# A minibinder against a nicotinate-nucleotide adenylyltransferase

The surface covered by the binder runs from a pocket lined by strands, a helix and loops, across an exposed loop, and onto a neighbouring helix and the loop that follows it. It belongs to a probable nicotinate-nucleotide adenylyltransferase from Verrucomicrobiae, and the binder is an 89-residue miniprotein. Nothing here is assayed: all structures and effects on binding are a model's predictions.

Target sequence: MSMDSARRIALFGGTFDPIHEGHLEIAQRAKDALALDEVRFLPCHTSPHKLGVLSAPPEDRLEMVRLAIADLPWAVADDHDLTCPQPAYSFLTAEEMARRYPGSRLFWLMGADQWRALPRWKEPERLAKAVEFIVFARDGRPEAHLGWRMHFVPGTHPASATALRGMIAGGKAPLWLPPAVADYIARKGLYKP

Starting binder: GLEDMSAQELRDLLESLQWLLAKRLREDAGDDKPDPDDIFMSGDDSFLESSEFSAEVREAARAAKSMTSDELLDAVAAALDAYREKLRQ

Here is the predicted structure of the unmutated complex.
Amino acid sequence: MSMDSARRIALFGGTFDPIHEGHLEIAQRAKDALALDEVRFLPCHTSPHKLGVLSAPPEDRLEMVRLAIADLPWAVADDHDLTCPQPAYSFLTAEEMARRYPGSRLFWLMGADQWRALPRWKEPERLAKAVEFIVFARDGRPEAHLGWRMHFVPGTHPASATALRGMIAGGKAPLWLPPAVADYIARKGLYKP
Amino acid sequence: GLEDMSAQELRDLLESLQWLLAKRLREDAGDDKPDPDDIFMSGDDSFLESSEFSAEVREAARAAKSMTSDELLDAVAAALDAYREKLRQ
């Protein structure tokens, strides 16, 4: 099987608390730039503690991802990081995906700050062996990490999950929130103080 | 004012205001961890003075640096309403 015919799958880990239009834009740009066949959204089990506003439960975050991507045939919600033994380190997830999709080219989607911090992640050499990286940056091509495969995608999006949670908690109309996700948040009473 | 800004200027202002809001909300909480889902957000405030932004956008962002989180929430809501109105035209 030649590398030109190999399936191209990107892994997009995040809290998605909530998923927003910035996440969808990132995934679409990565798909187009690298000719990806699929982007897998992997909600993490534990959300970081935030400003007195409760994080949404994992089940709700997964459902919001499903709602946000419902019309995108190339996007898949994957509950692996929610159902696997914890902690769900990225290198373990990547190695499991390599076992599931033998012969595929796997990519890990991240921002420039994560790329700079990557050497301090758990077992970063194992992650780099399993995947190529797609790095989004607004300020030009990030510095290389020797021996780690990286694809630079320029771009930015103004959406922020932190700002969205703050707006919802403050009773303000949120920005860049997919309508189905906004409806879900309202029905479930998520992000209320 | 917001009425005089183009759709692109309002989008640029919203980026700046949301960055400030997210930063202020973390500061108010005493939280030193960035949100991992804000992967497109700049790591520092230097972009607020980007030469790609109009002078009006940069001035409004500078004025917003002293706002509380509640004031920033109001400012974001107002800029969003203006942006939505521009998109209807």

Three parts of the starting binder meet the target. Helix 1 lies along target P158, T162 and A163. A loop carrying binder D35 to F40 reaches into the pocket, and helix 3 rests against target M167, K172 and L175. Each variant is built from, and compared with, the incumbent, meaning the best design so far. Mutations always refer to the binder.

## The helices and the acidic loop

Predicted affinity for the target after R84Q is essentially unchanged. Binder R84, in helix 3, only grazes target A173 and P174, and the glutamine makes no lasting contact. The hydrogen bond from binder E15 to target T156 also drops out. The arginine appears to contribute little in this setting, and the starting design remains the incumbent.

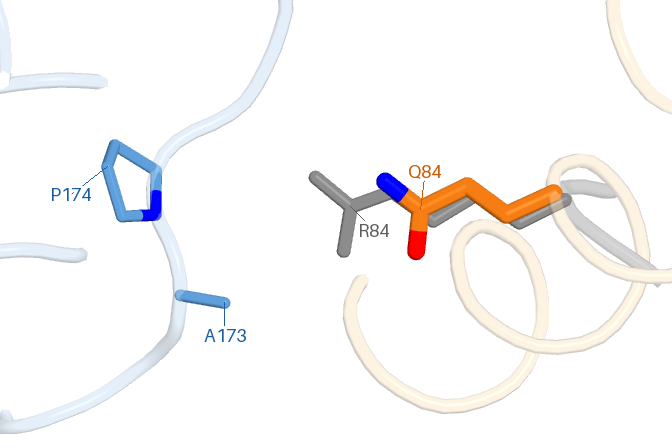
R84Q beside target A173 and P174, with the old side chain in gray, the new one in orange and target residues in blue. Each close-up shows one of several predicted models, with close polar atoms joined by dashes; the text goes by what most predictions agree on, which may be fewer bonds.

L73W, set against the incumbent, is computed to be worse. Binder L73 sits against target M167 and K172, whereas the tryptophan variant cannot be placed on the target reliably. Methionine and the carbon stem of lysine suit an aliphatic neighbour, and an indole ring is plausibly too large for the space. The mutation is dropped.

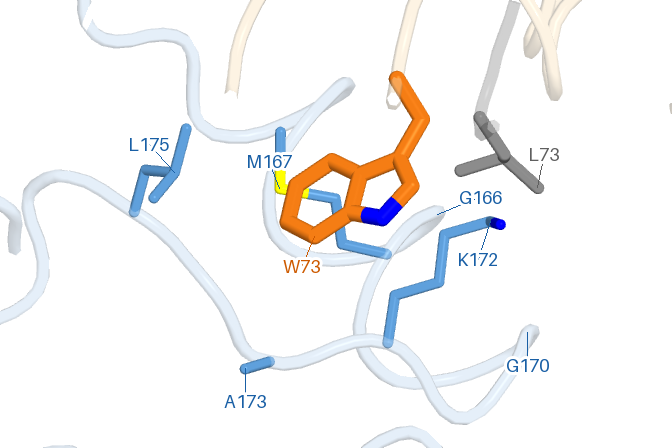
L73W among target G166, M167, G170, K172, A173 and L175.

Relative to the incumbent, A22R/D38S greatly weakens the predicted association. Binder A22 lies against target T162, while binder D38 hydrogen-bonds to target S160, T162 and the backbone of A161. The model finds no convincing arrangement for the double mutant. Both mutations touch the same short target segment, one adding bulk and positive charge and the other removing a carboxylate, but this variant cannot apportion the loss. Neither is kept.

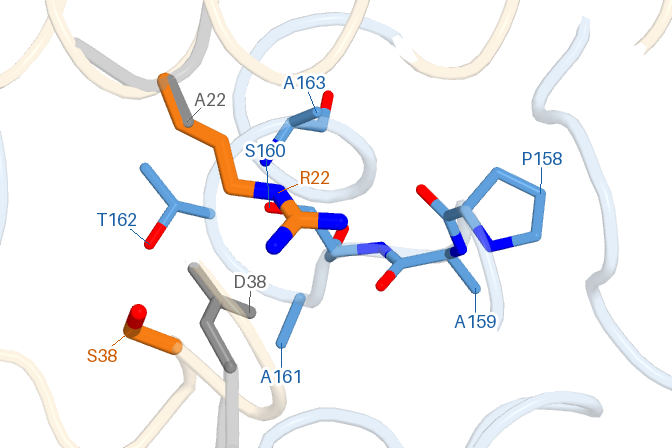
A22R/D38S laid onto the earlier design's pose, next to target P158 through A163.

In the model, D28G seems to disfavor complex formation. Binder D28, in helix 1, has no persistent target contact, yet the variant's placement becomes uncertain, so the contacts do not explain the result. Glycine is a poor helix former and may loosen the stretch leading into the binding loop. D28 stays.

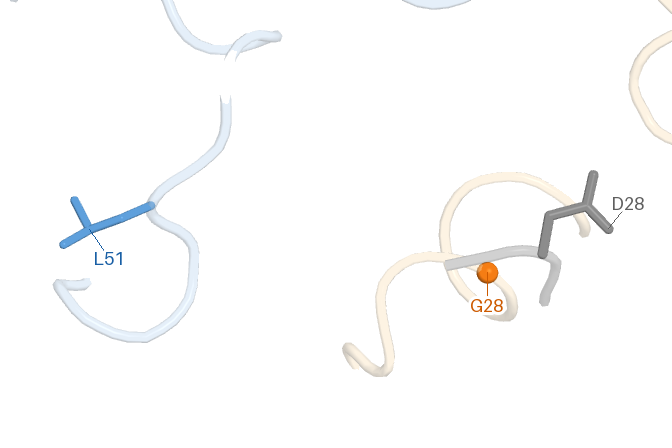
D28G with target L51.

The D38S variant is assessed alone, and its predicted binding is weaker than the incumbent's. No well-defined complex emerges. The aspartate sits where a target helix begins, around A161 and T162, a place where exposed backbone NH groups generally welcome negative charge. A short, neutral serine probably cannot reproduce those hydrogen bonds. The loss is smaller than with A22R/D38S, which suggests that A22R does additional harm in that pair. The incumbent stands.

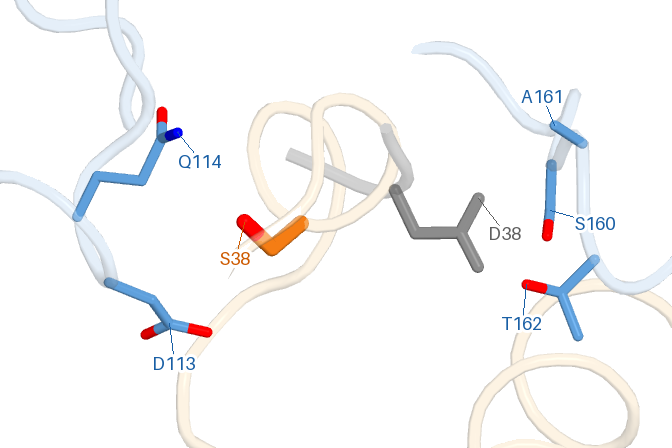
D38S with target S160, A161 and T162, along with D113 and Q114.

Following E15R, the binder is expected to bind more weakly. Binder E15 forms a salt bridge with target R138, hydrogen-bonds to T156 and leans on P158. With arginine there, the model does not settle on a binding mode. A likely cause is the arrival of a long, positively charged side chain beside target R138. The mutation is discarded.

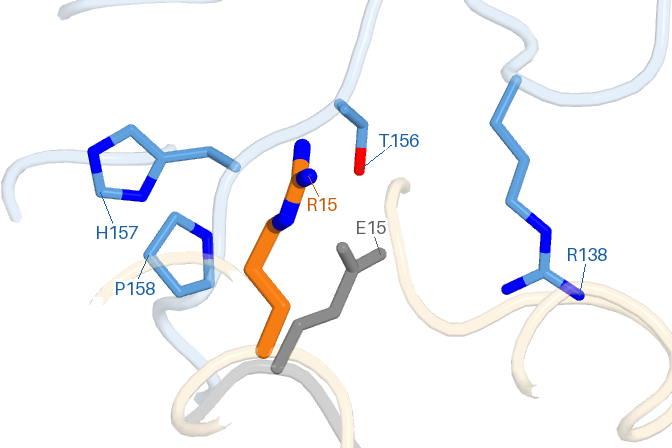
E15R with target R138, T156, H157 and P158.

Computed affinity after L21F/P34Y is about the same. Binder L21 touches target A163, and phenylalanine extends that contact to G166 and M167. Binder Y34 reaches target D113, where the proline has no stable partner. Elsewhere, binder D38 adds a hydrogen bond to the backbone of target T162, binder L73 and A77 pick up target G170 and K172 respectively, and binder D37 loses target G14. The broader footprint brings no clear advantage, and neither mutation is carried forward.

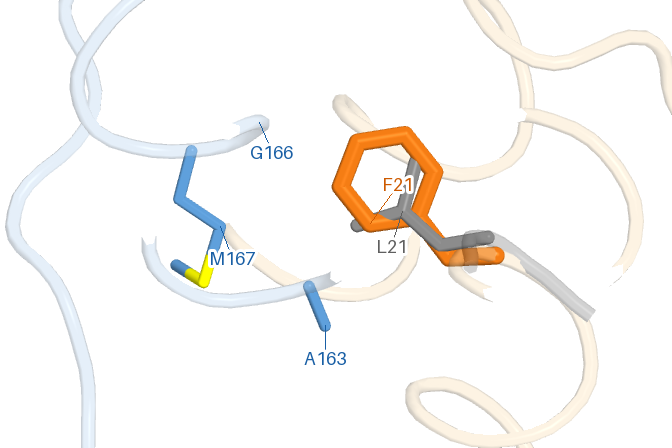
L21F with target A163, G166 and M167.

## The pocket and its rim

D35H versus the incumbent comes out as roughly equivalent in the prediction. Binder D35 hydrogen-bonds to target T162 and forms a salt bridge with R165. Histidine instead hydrogen-bonds to R165 and lies against both it and target T15. One set of contacts seems to compensate for the other, so negative charge is apparently not essential here. D35 is retained.

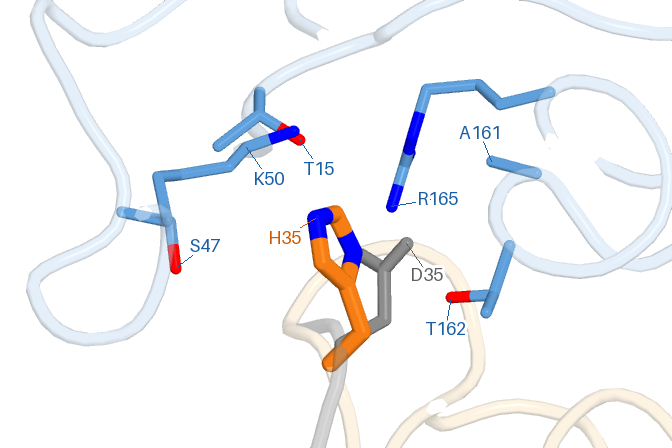
D35H with target T15, K50, T162 and R165.

Relative to the incumbent, D38E weakens the modelled association. The bonds from binder D38 to target S160, A161 and T162 give way to a poorly determined complex. Glutamate keeps the charge but adds a methylene. Taken with D38S, this suggests that the site needs a carboxylate held at the reach of aspartate. D38 stays.

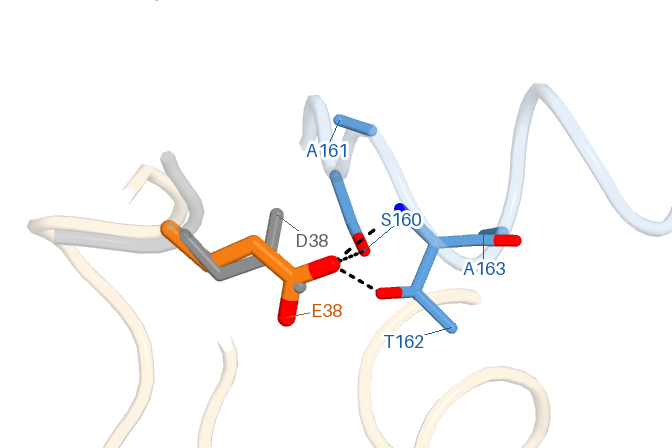
D38E with target S160, A161, T162 and A163.

I39K appears, by computation, to disfavor complex formation. Binder I39 nestles against target F12, I26 and G111, a nonpolar part of the pocket, and the lysine variant has no dependable placement. Burying a charged amine there would probably cost its hydration without supplying a counter-charge. The isoleucine is kept.

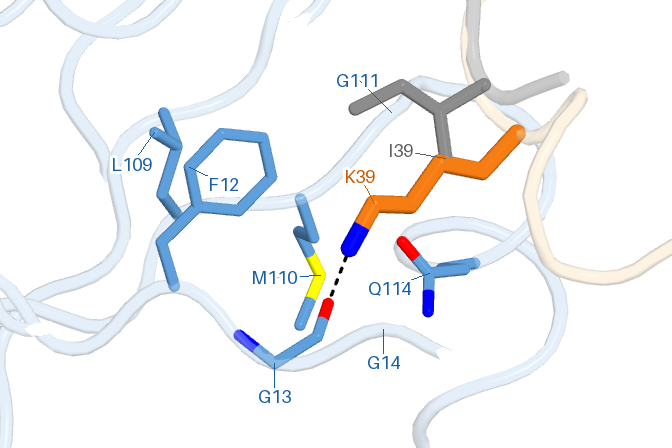
I39K with target F12, G13, G14, L109, M110, G111 and Q114.

## The helical face and the loop's flank

For the Q18T variant, predicted binding is far stronger than the incumbent's. Binder Q18, in helix 1, hydrogen-bonds to the backbone of target P158 and presses against A163, L175 and W176. Threonine only brushes these residues and target S160, and binder L73 also loses its contact with target K172. The contacts alone do not explain so large a gain. Perhaps glutamine is crowded here, or costly to bury, and a smaller residue lets the helix settle. The Q18T variant becomes the incumbent.

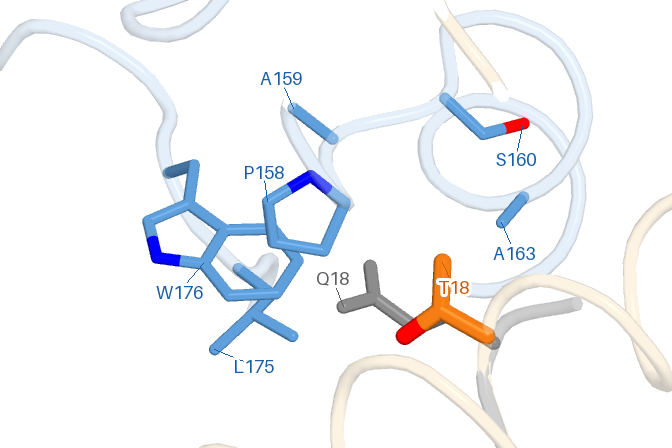
Q18T with target P158, S160, A163, L175 and W176.

Following D31W/L73I, the binder is predicted to bind more strongly. Binder D31 has no regular partner, whereas W31 lies against target H49 and K50, which offer a ring and an aliphatic stem to the indole. Binder I73 keeps the leucine's contact with target M167 and adds G166 and K172. Binder L21 also gains target M167, and binder D35 forms a salt bridge with target K50. Either mutation, or both, could account for the improvement. Both join Q18T in the incumbent.

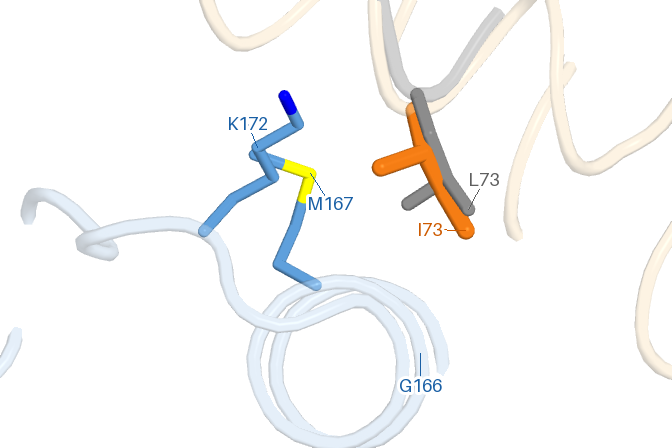
L73I with target G166, M167 and K172.

Modelled affinity after K33E is about unchanged. Neither lysine nor glutamate at this binder loop position holds a contact with the target, which probably explains why reversing the charge matters so little. K33 remains.

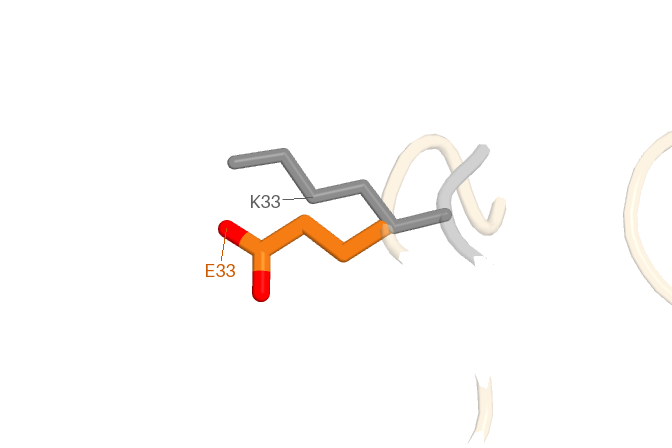
K33E, with no target residue near enough to be drawn.

## Helix 3 and the target's exposed loops

L80Q, compared with the incumbent, is computed to be better. Binder L80 rests on target L175. Glutamine preserves that contact, adds P174, and hydrogen-bonds to the backbone of target A173 and L175. Loops often leave backbone groups unpaired, and the amide plausibly satisfies them as leucine cannot. Further away, binder E15, F40 and S42 gain contact with target T156, G22 and D113 respectively, while F40 leaves target G155. L80Q is carried forward.

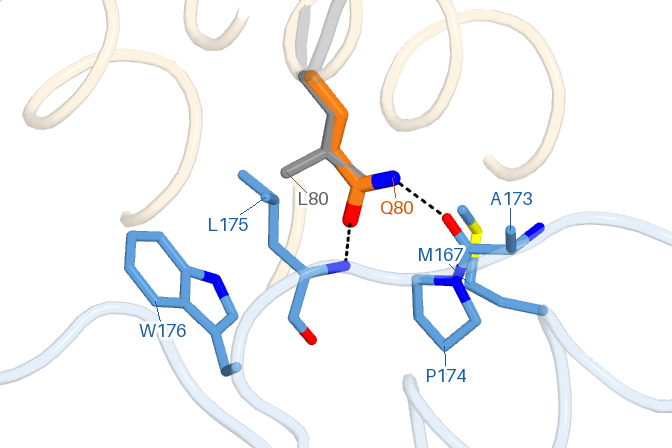
L80Q with target M167, A173, P174, L175 and W176.

Relative to the incumbent, E15I does not appreciably alter the predicted association. In this incumbent, binder E15 hydrogen-bonds to target T156 and touches T156 and P158, of which isoleucine retains only P158. Binder T18 gains contact with target P158 and a hydrogen bond to its backbone, while binder D37 loses its bond to the backbone of target T15. The acid seems dispensable, which points to the arginine itself as the problem in E15R, although the two backgrounds differ. E15 stays.

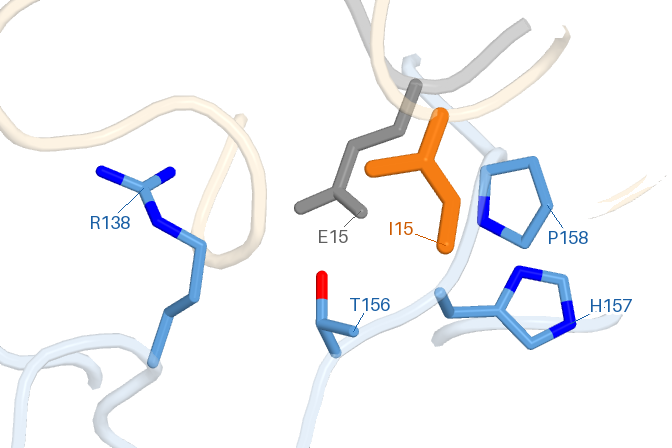
E15I with target R138, T156, H157 and P158.

F40G/Q80D seems to disfavor complex formation in the model. Binder F40 fills a site formed by target H20, G22, I26, F136, T156 and H157, and its backbone hydrogen-bonds to R138. Glycine offers only a backbone hydrogen bond to target T156. Binder D80 still touches target L175 but lacks the glutamine's hydrogen bonds, perhaps because it is shorter and cannot donate to a carbonyl. Binder L14 and V76 gain target W176 and L175 respectively, but other contacts disappear, including a salt bridge from binder D37 to target K50. Both mutations remove interactions, so neither can be singled out, and both are dropped.

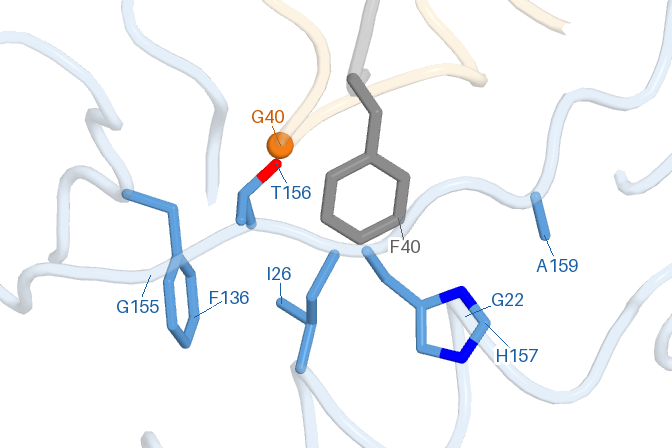
F40G with target G22, I26, F136, T156 and H157.

## The whole interface

The best design is Q18T/D31W/L73I/L80Q. It is predicted to bind far better than the starting design, and its interface is modelled with confidence.

Final binder: GLEDMSAQELRDLLESLTWLLAKRLREDAGWDKPDPDDIFMSGDDSFLESSEFSAEVREAARAAKSMTSDELIDAVAAAQDAYREKLRQ

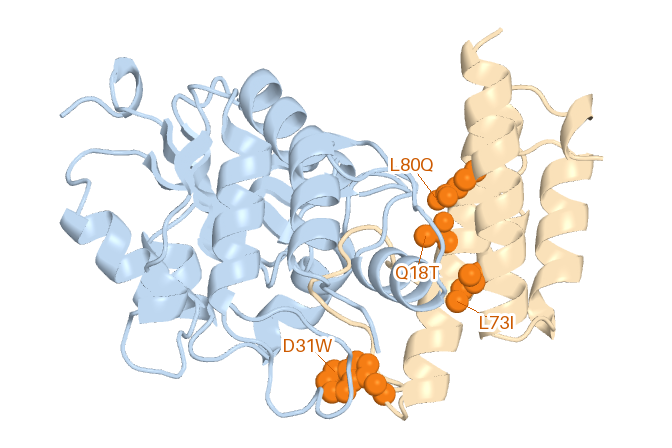
The whole final complex, with the target in pale blue, the binder in pale orange and the side chains that differ from the start as orange spheres.

The predictions favor a binder whose loop anchors in the pocket through both polar and nonpolar groups. Aspartate at binder position 38 suits the target's S160 to T162 segment, and neither serine nor glutamate replaces it. Position 39 wants a hydrophobic side chain against target F12 and I26. Binder F40 fills the adjoining site, though its removal is tested only in a pair, and binder D37, which is never mutated, engages target T15 and K50.

On the helices, the clearest predicted gain comes from a compact threonine at position 18. Position 80 favors a neutral amide that reaches the backbone of target A173 and L175. A moderately sized aliphatic residue fits position 73 beside target M167, and isoleucine there is favored together with a tryptophan at 31 against target H49 and K50. Positions 21, 33, 34, 35 and 84 tolerate the mutations tried without benefit, as does position 15 with isoleucine.

The predictions argue against positive charge at 15 or 39, tryptophan at 73, glycine at 28 and probably arginine at 22. Overall, they favor side chains whose size and hydrogen bonding match the local surface over those that simply touch more of the target.